The target is an AraC-like DNA-binding protein from Sphingomonadaceae, possibly one domain of a longer chain: MIPSSGARLAPWQVKIAQQGMAGQIRTGLRIGEVAARLELSETHFAKAFRNSVGVAPYRWFQNERVAHATRMLADAHLSLAEIAMECGYSDQSHFITAFSRTMGTTPGRWRRKRRSAPKS

The binder is a nanobody, and the starting design is: QVQLVESGGGVVQTGDSLMLSCTVSGHTFSKSFMGWFRQTPRKQREFVAAITSRGKYSIYGNSVKGRFTVSRDNAKNMVYLRMNSLKPEDTAVYFCAVLAPFSESDDDDEQVAYWGQGTQVTVSS

The predicted pose of the binder on its target:
């Protein structure tokens, strides 16, 4: 947990930043808008976020998109195309590629594994 | 100098609602982020809520989310904490705070520029 002696965010600032980035999942990350919520420059925000959270804002955002997709995959009524759209991916192919890089398996395989039909 | 005066504390019963107020005197209230913290004898000071300078965004501690609401009135230099569905574990001294824009350290006290003196809230079972 120990941040460097450089700039960092207080816990409440981290929460505001993460709320802001999570609100941009469908539309795409605009780091400047998140930084503006905290009245920080984009450069200062990015450094301080990384020092406090351990990853750069865009990396955190990409991981959050995938996490959101995993929650949506639990709903069998949502197609992969719909999930891709709701998570802000340009298309289903982009979603599958990004998800697979992060999770090590495809979204379809992930869904089947978690919702396995009983082998009765 | 910046002074913060909390009011509205008192003794209430489980399930009640209570609204705390904080009057902020001094420069630049409308440009400051504001927070609420609470302190019990057995725990370190706990973050309760924060609100951005224009009041557009607010954040809550996990133990109070869904029950407490922070708001502000910049024309009156006031910040509020509405506490619904109060529980005995909400018993604490509540502090209003002017929040620092960033911290150079991992000490939570350095993220607060000014503290109020606190108001006691006691929730009876």
């Amino acid at each position: 947990m120990i941040p460097s002696s450089g700039a960092r965010l207080a816990p409440w600032q981290v929460k505001i930043a993460q709320q802001g980035m999570a609100g941009q999942i469908r539309t795409g990350l605009r780091i400047g808008e998140v930084a503006a919520r905290l009245e920080l420059s984009e450069t200062h925000f990015a450094k301080a976020f990384r020092n406090s959270v351990g990853v750069a804002p865009y990396r955190w955002f990409q991981n959050e998109r995938v996490a959101h997709a995993t929650r949506m995959l639990a709903d069998a009524h949502l197609s992969l195309a719909e999930i891709a759209m709701e998570c802000g991916y340009s298309d289903q192919s982009h979603f599958i590629t990004a998800f697979s890089r992060t999770m090590g398996t495809t979204p379809g395989r992930w869904r089947r594994k978690r919702r396995s039909a009983p082998k009765s | 100098q910046v002074q913060l005066v909390e009011s509205g504390g008192g003794v209430v019963q489980t399930g009640d609602s209570l609204m705390l107020s904080c009057t902020v005197s001094g420069h630049t209230f409308s440009k400051s982020f504001m927070g609420w913290f609470r302190q019990t004898p057995r725990k370190q000071r706990e973050f309760v809520a924060a609100i951005t300078s224009r009041g557009k965004y607010s954040i809550y501690g996990n133990s109070v989310k869904g029950r407490f609401t922070v708001s502000r009135d910049n024309a009156k230099n006031m910040v509020y904490l509405r506490m619904n569905s109060l529980k005995p574990e909400d018993t604490a001294v509540y502090f209003c705070a002017v929040l620092a824009p960033f911290s150079e350290s991992d000490d939570d006290d350095e993220q607060v520029a000014y503290w109020g003196q606190g108001t006691q809230v006691t929730v009876s079972s």

AraC-family proteins are transcription regulators that grip DNA through helix-turn-helix motifs. The site in question lies near the target's N-terminus. A loop running from Ser4 to Ala10 leads into a helix containing Pro11, Trp12, Gln13, Lys15, Ile16 and Gln19, and beside it sit Arg37 and Leu38 at a helix end, followed by Glu39 and Leu40 in a loop. The surface therefore offers greasy patches, exposed backbone and charges of both signs.

Every effect on binding here is a computer's verdict, taken from how a structure prediction model scored the interface; the structures are predicted too, and nothing has been measured. Numbering simply counts along each chain, without an antibody scheme. The starting design has no confidently predicted pose, so its contacts can't be described. Each candidate is compared with the incumbent, the best design so far.

The first candidate carries Glu104→Ser, in the binder's CDR3. The edit is predicted to be tolerated, with no real change, and the incumbent stays. Ser104 comes only lightly near the target's Arg8. Serine gives up a negative charge that might have suited an arginine, but with no reliable earlier pose, the contacts don't explain the result.

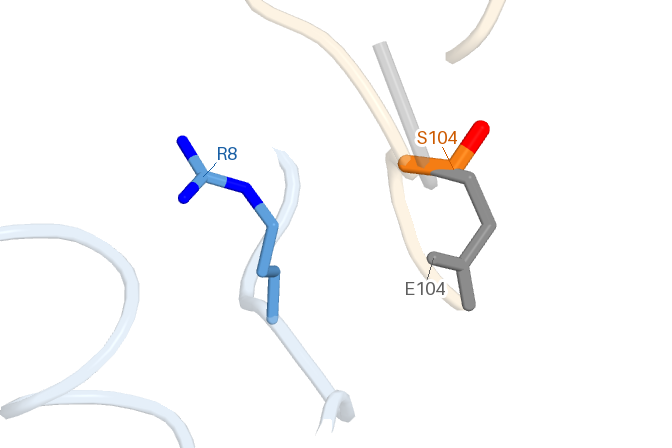
Glu104→Ser near the target's Arg8, with the old side chain in gray, the new one in orange and the target in blue. Each close-up shows one of several predicted models, with close polar atoms joined by dashes; the text follows the consensus of the predictions, so the two can differ.

Next comes Ala50→Lys + Ser103→Tyr + Asp107→Arg, one edit in CDR2 and two in CDR3. Together they are predicted to destabilize the complex, so the incumbent stays. Neither design has a trustworthy pose, which leaves no contacts to compare. Two of the edits add positive charge against an arginine-rich target, so repulsion may contribute, but the three effects can't be separated.

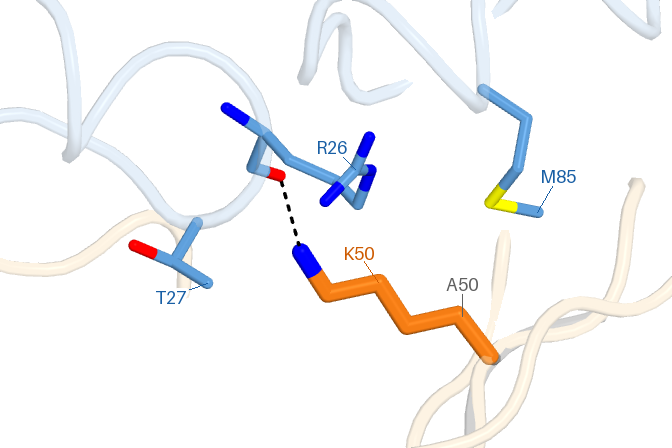
Ala50→Lys in CDR2, drawn with the target's Arg26, Thr27 and Met85.

The third candidate combines Phe33→Val in CDR1 with Thr52→Asn + Ser53→Asn in CDR2. It is predicted to bind more weakly than the incumbent, which is kept. Again, no pose is reliable before or after. Losing the aromatic ring at position 33 is one plausible cost, though the trio doesn't isolate it.

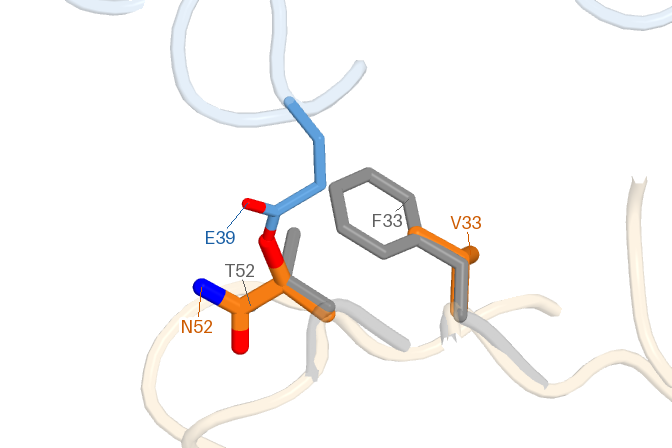
Phe33→Val and Thr52→Asn, drawn with the target's Glu39.

Phe102→Gly, in CDR3, is a single edit. It is predicted to stabilize the complex, and this candidate becomes the incumbent. A confident pose now appears, in which the backbone of Gly102 hydrogen-bonds to the target's Gln13. Removing a bulky aromatic side chain probably lets this stretch of the loop come closer to the target.

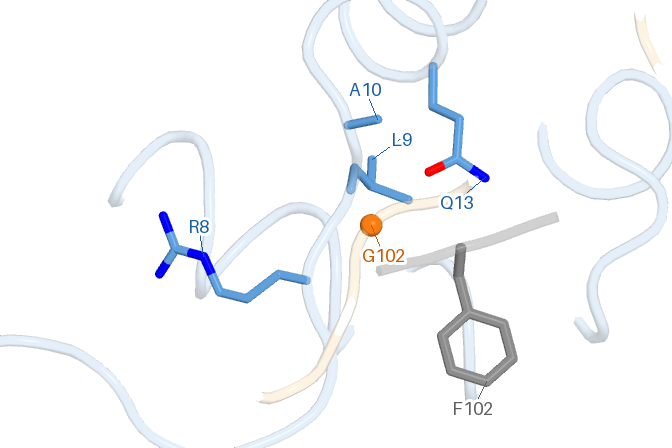
Phe102→Gly beside the target's Arg8, Leu9, Ala10 and Gln13.

Leu99→Ile sits at the start of CDR3. This edit is predicted to be severely damaging, and the incumbent remains. Leu99 rests against the target's Trp12; with isoleucine, the confident pose is lost. Both side chains are greasy and similar in size, so polarity can't be the reason. The difference in branching may matter, though the contacts alone don't prove it.

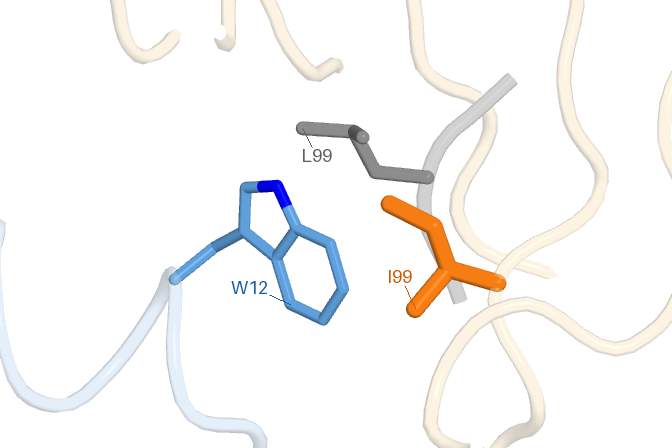
Leu99→Ile at the target's Trp12.

Phe33→His + Ser103→Gly + Gln111→Phe touches CDR1 once and CDR3 twice. The set is predicted to be advantageous and becomes the incumbent. His33 keeps Phe33's packing against Trp12, Leu38 and Glu39 of the target, and its side chain adds a hydrogen bond to Leu38's backbone. Gly103, where serine made only slight contact with Gly6 and Arg8, forms a backbone-to-backbone hydrogen bond with Arg8. Phe111 covers Leu9, Ala10 and Pro11, where Gln111 reached only Pro11. The pose also shifts: Ala50 now packs against Trp12, and the backbone bond to Gln13 passes from Gly102 to Pro101, while one from Ala100 to Trp12 disappears. A greasier residue at 111 plausibly suits that nonpolar strip, but the credit belongs to the set.

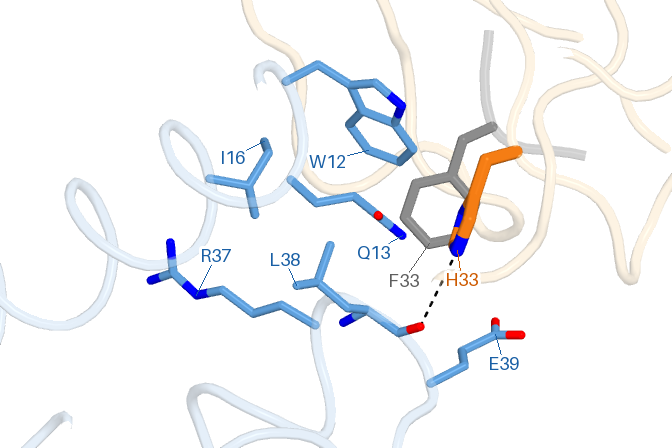
Phe33→His among the target's Trp12, Gln13, Ile16, Arg37, Leu38 and Glu39.

Thr52→Phe + Ser53→Arg in CDR2, with Gly103→Ser in CDR3, make up the next candidate. It is predicted to bind far more weakly, so the incumbent holds. Before the edits, Thr52 sits lightly by Trp12 and Arg37, Ser53 hydrogen-bonds to Glu39, and Gly103 bonds through its backbone to Arg8. Afterwards no confident pose remains. Arg53 should attract Glu39, so charge at that position doesn't explain the loss, and the trio hides which edit is responsible.

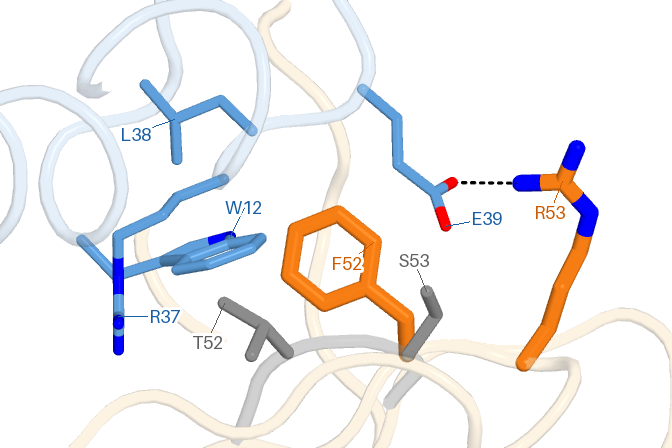
Thr52→Phe and Ser53→Arg near the target's Trp12, Arg37, Leu38 and Glu39.

Tyr57→Asn in CDR2 joins Pro101→Thr + Glu104→Asp in CDR3. The combination is predicted to destabilize the complex strongly, and it is not carried forward. In the incumbent, Tyr57 stacks its bulk against the target's Arg37, Pro101 offers a backbone hydrogen bond to Gln13, and Glu104 lies loosely near Ala7. None of these survives in a confident pose. Asparagine lacks tyrosine's broad aromatic face, which may be part of the problem, but the effects are not separated.

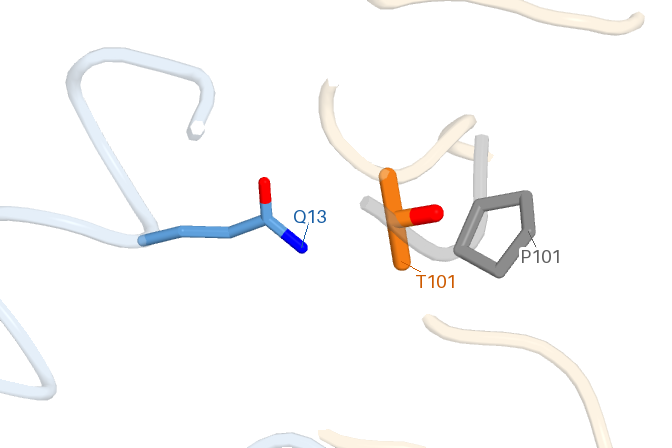
Pro101→Thr by the target's Gln13.

Tyr57→Trp revisits that CDR2 position alone. It is predicted to be neutral, leaving the incumbent in place. Tyrosine and tryptophan both pack against the target's Arg37, and that shared contact probably explains the similar result: each offers a large aromatic surface to the arginine.

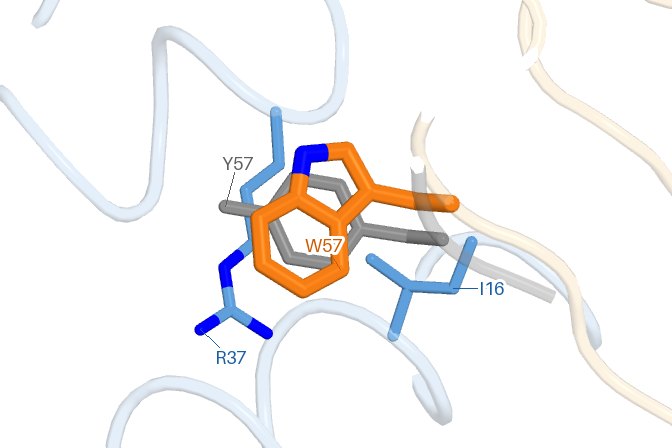
Tyr57→Trp at the target's Ile16 and Arg37.

Pro101→Ser + Gly102→Leu + Gly103→Leu changes three neighbors in CDR3. Overall the candidate is predicted to bind about as tightly as the incumbent, which stays. Ser101 keeps the backbone hydrogen bond to Gln13, and Leu103 keeps the one with Arg8 while also packing on Arg8 and Ala10. Leu102 settles on Leu40, where Gly102 had only loose contacts with Arg8, Gln13 and Leu40. Phe111 gains contact with Trp12. All this extra greasy contact brings no predicted gain, and the contacts don't say why.

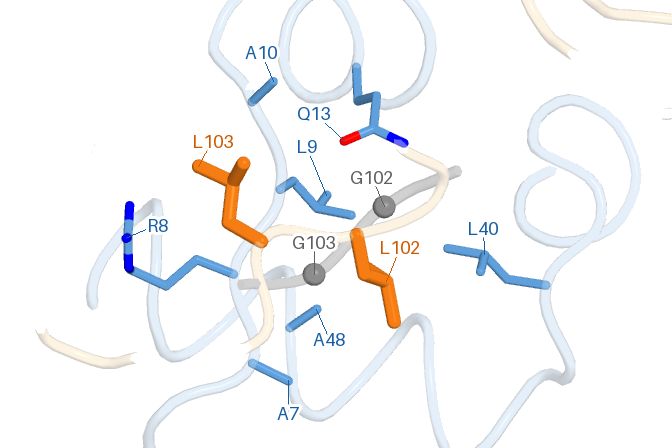
Gly102→Leu and Gly103→Leu near the target's Ala7, Arg8, Leu9, Ala10, Gln13, Leu40 and Ala48.

Lys31→Asp reverses a charge in CDR1. The edit is predicted to be tolerated, with no meaningful change, and the incumbent stays. Lysine and aspartate alike have only a glancing contact with the target's Glu39. Aspartate would normally be repelled there, so the side chain is probably too loosely engaged for its charge to count.

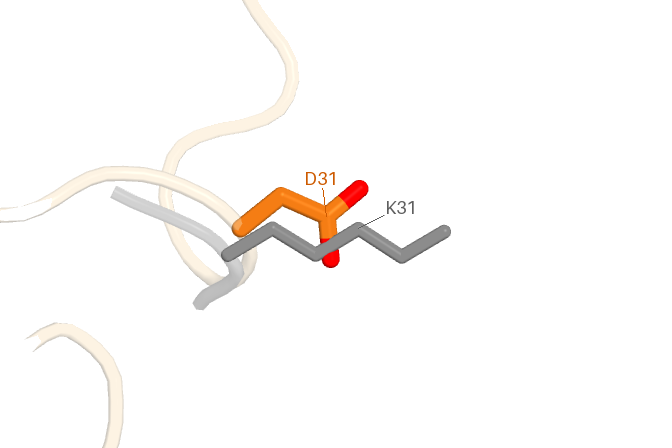
Lys31→Asp in CDR1, where no target residue is close enough to be drawn.

Arg54→Gly in CDR2 is combined with Pro101→Tyr + Phe111→Leu in CDR3. The result is predicted to be highly damaging, so the incumbent is unchanged. Arg54 had formed a salt bridge with the target's Glu39, Pro101 a backbone hydrogen bond to Gln13, and Phe111 a greasy contact with Leu9, Ala10 and Pro11. No confident pose remains. Glycine cannot replace arginine's charge, a likely cost, though its share can't be measured here.

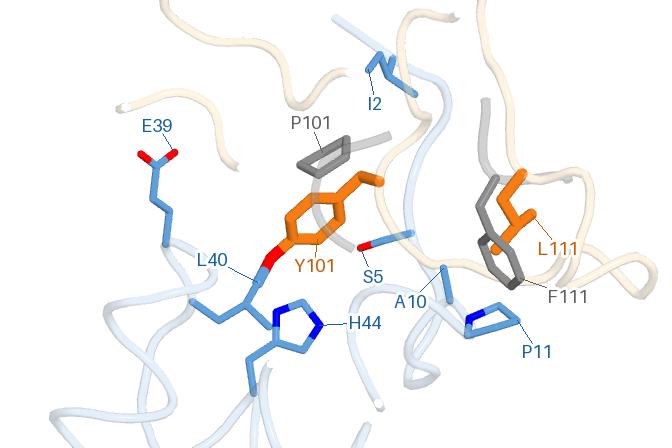
Pro101→Tyr and Phe111→Leu, with the target's Ile2, Ser5, Ala10, Pro11, Glu39, Leu40 and His44.

Ser105→Gly changes a CDR3 residue with no steady target contact. It is predicted to bind more tightly and becomes the incumbent. Gly105 now makes a backbone hydrogen bond to Arg8. Nearby, Asp106 gains a salt bridge with Arg8, while Asp108 packs on Pro11 and hydrogen-bonds through its side chain to Trp12's backbone. Glycine's small size and flexibility may allow the loop to settle into these contacts.

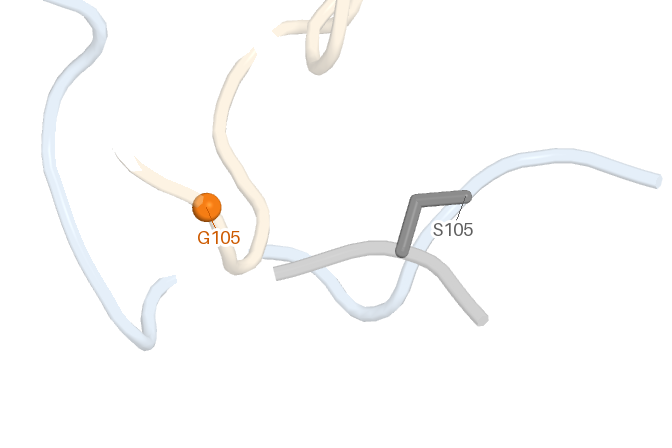
Ser105→Gly in CDR3, where no target residue is close enough to be drawn.

Gly103→Ser, two residues away, is now tried by itself. It is predicted to destabilize the complex severely, and the incumbent stays. The backbone bond between position 103 and Arg8 persists, but Asp106 loses its salt bridge and Asp108 loses its contacts with Pro11 and Trp12. Those losses plausibly account for the drop. Bulk alone doesn't, since leucine was tolerated here, albeit alongside other edits and before Ser105→Gly.

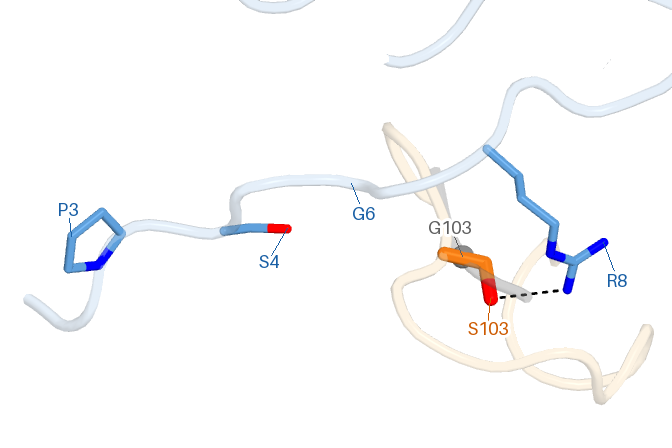
Gly103→Ser near the target's Pro3, Ser4, Gly6 and Arg8.

Arg54→Leu tests the CDR2 arginine alone. It is predicted to bind more weakly, so the incumbent is kept. The salt bridge with Glu39 gives way to a faint contact. Leucine carries no charge to pair with the glutamate, which likely explains the loss.

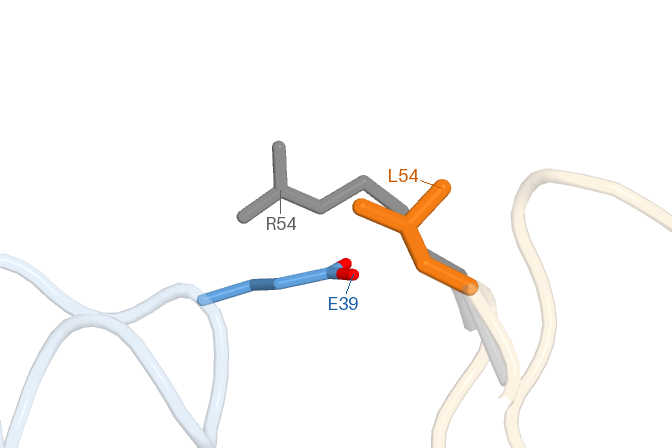
Arg54→Leu facing the target's Glu39.

Ser53→Gly + Arg54→Lys in CDR2 are paired with Asp107→Ser in CDR3. This candidate is predicted to be advantageous and becomes the incumbent. Gly53 and Lys54 both hydrogen-bond to Glu39 through their backbones, and Lys54 also packs on it, replacing Ser53's hydrogen bond and Arg54's salt bridge. Position 107 stays at the edge, lightly near Pro11. Lysine keeps a positive charge beside the glutamate, which plausibly helps, but no single edit earns the credit.

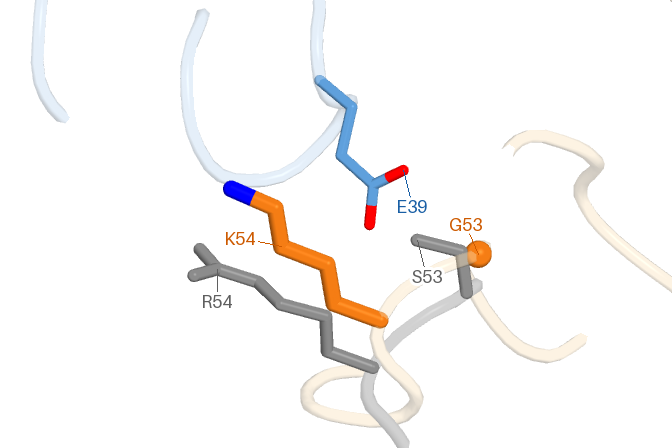
Ser53→Gly and Arg54→Lys at the target's Glu39.

Tyr57→Lys returns to the CDR2 position facing Arg37. The edit is predicted to be strongly damaging, and the incumbent stays. Lys57 still packs against Arg37, but now sets one positive charge beside another. Repulsion, together with the lost aromatic surface, is the likely reason.

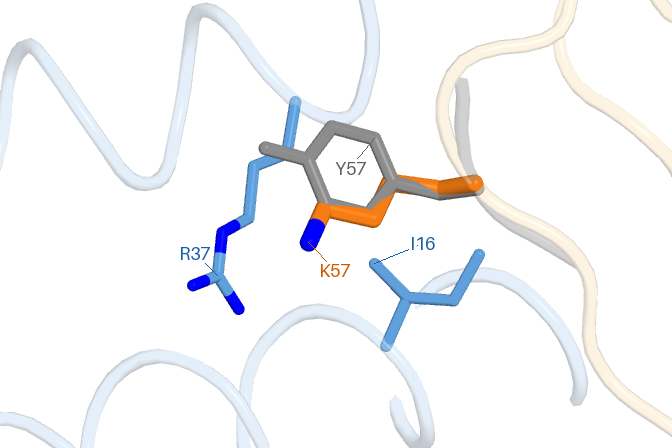
Tyr57→Lys beside the target's Ile16 and Arg37.

The overall best is therefore the candidate with Ser53→Gly + Arg54→Lys + Asp107→Ser, built on the earlier gains. It is predicted to bind far more tightly than the start, through a confident interface: QVQLVESGGGVVQTGDSLMLSCTVSGHTFSKSHMGWFRQTPRKQREFVAAITGKGKYSIYGNSVKGRFTVSRDNAKNMVYLRMNSLKPEDTAVYFCAVLAPGGEGDSDDEFVAYWGQGTQVTVSS

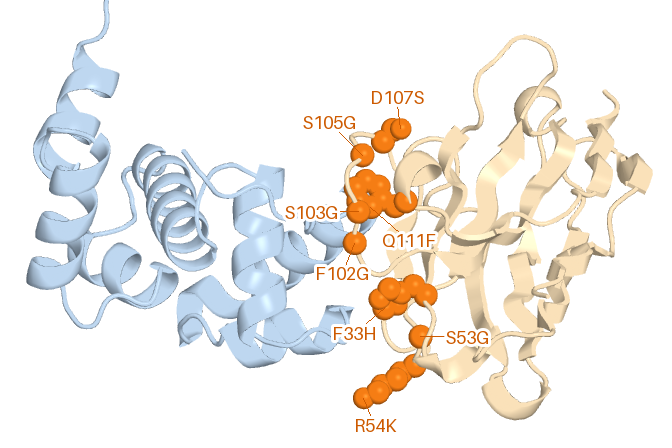
The whole final complex, with the target in pale blue, the binder in pale orange and the side chains that differ from the start as orange spheres.

What does this target want from a binder? The predictions favor a greasy cluster around Trp12, built from Phe47, Ala50, Thr52, Ile59 and Leu99. Leu99 is the best tested of these, and even isoleucine fails there. His33 adds packing and a polar link to Leu38's backbone, though it arrived with other edits.

Position 57 needs a broad aromatic side chain against Arg37: tyrosine and tryptophan serve equally, while lysine is damaging. Position 54 favors a positive charge near Glu39, and leucine is a poor substitute. Gly53 beside it looks suitable, but was only tested in company.

In CDR3, small residues help. Glycine at 105 is favored on its own evidence, and removing phenylalanine at 102 helps too. Glycine at 103 is clearly better than serine in the later design, though leucine was once tolerated in a set. These residues accompany acidic Asp106 at Arg8 and Asp108 at Pro11 and Trp12. Phenylalanine at 111 appears to suit the Leu9 to Pro11 strip, with the same caution about combined edits. Position 101 contributes through its backbone, and proline or serine can supply that bond.

The predictions advise against placing positive charge at Arg37, dropping the charge that faces Glu39, or assuming that more greasy contact always helps. Loosely engaged positions, such as 31, matter little.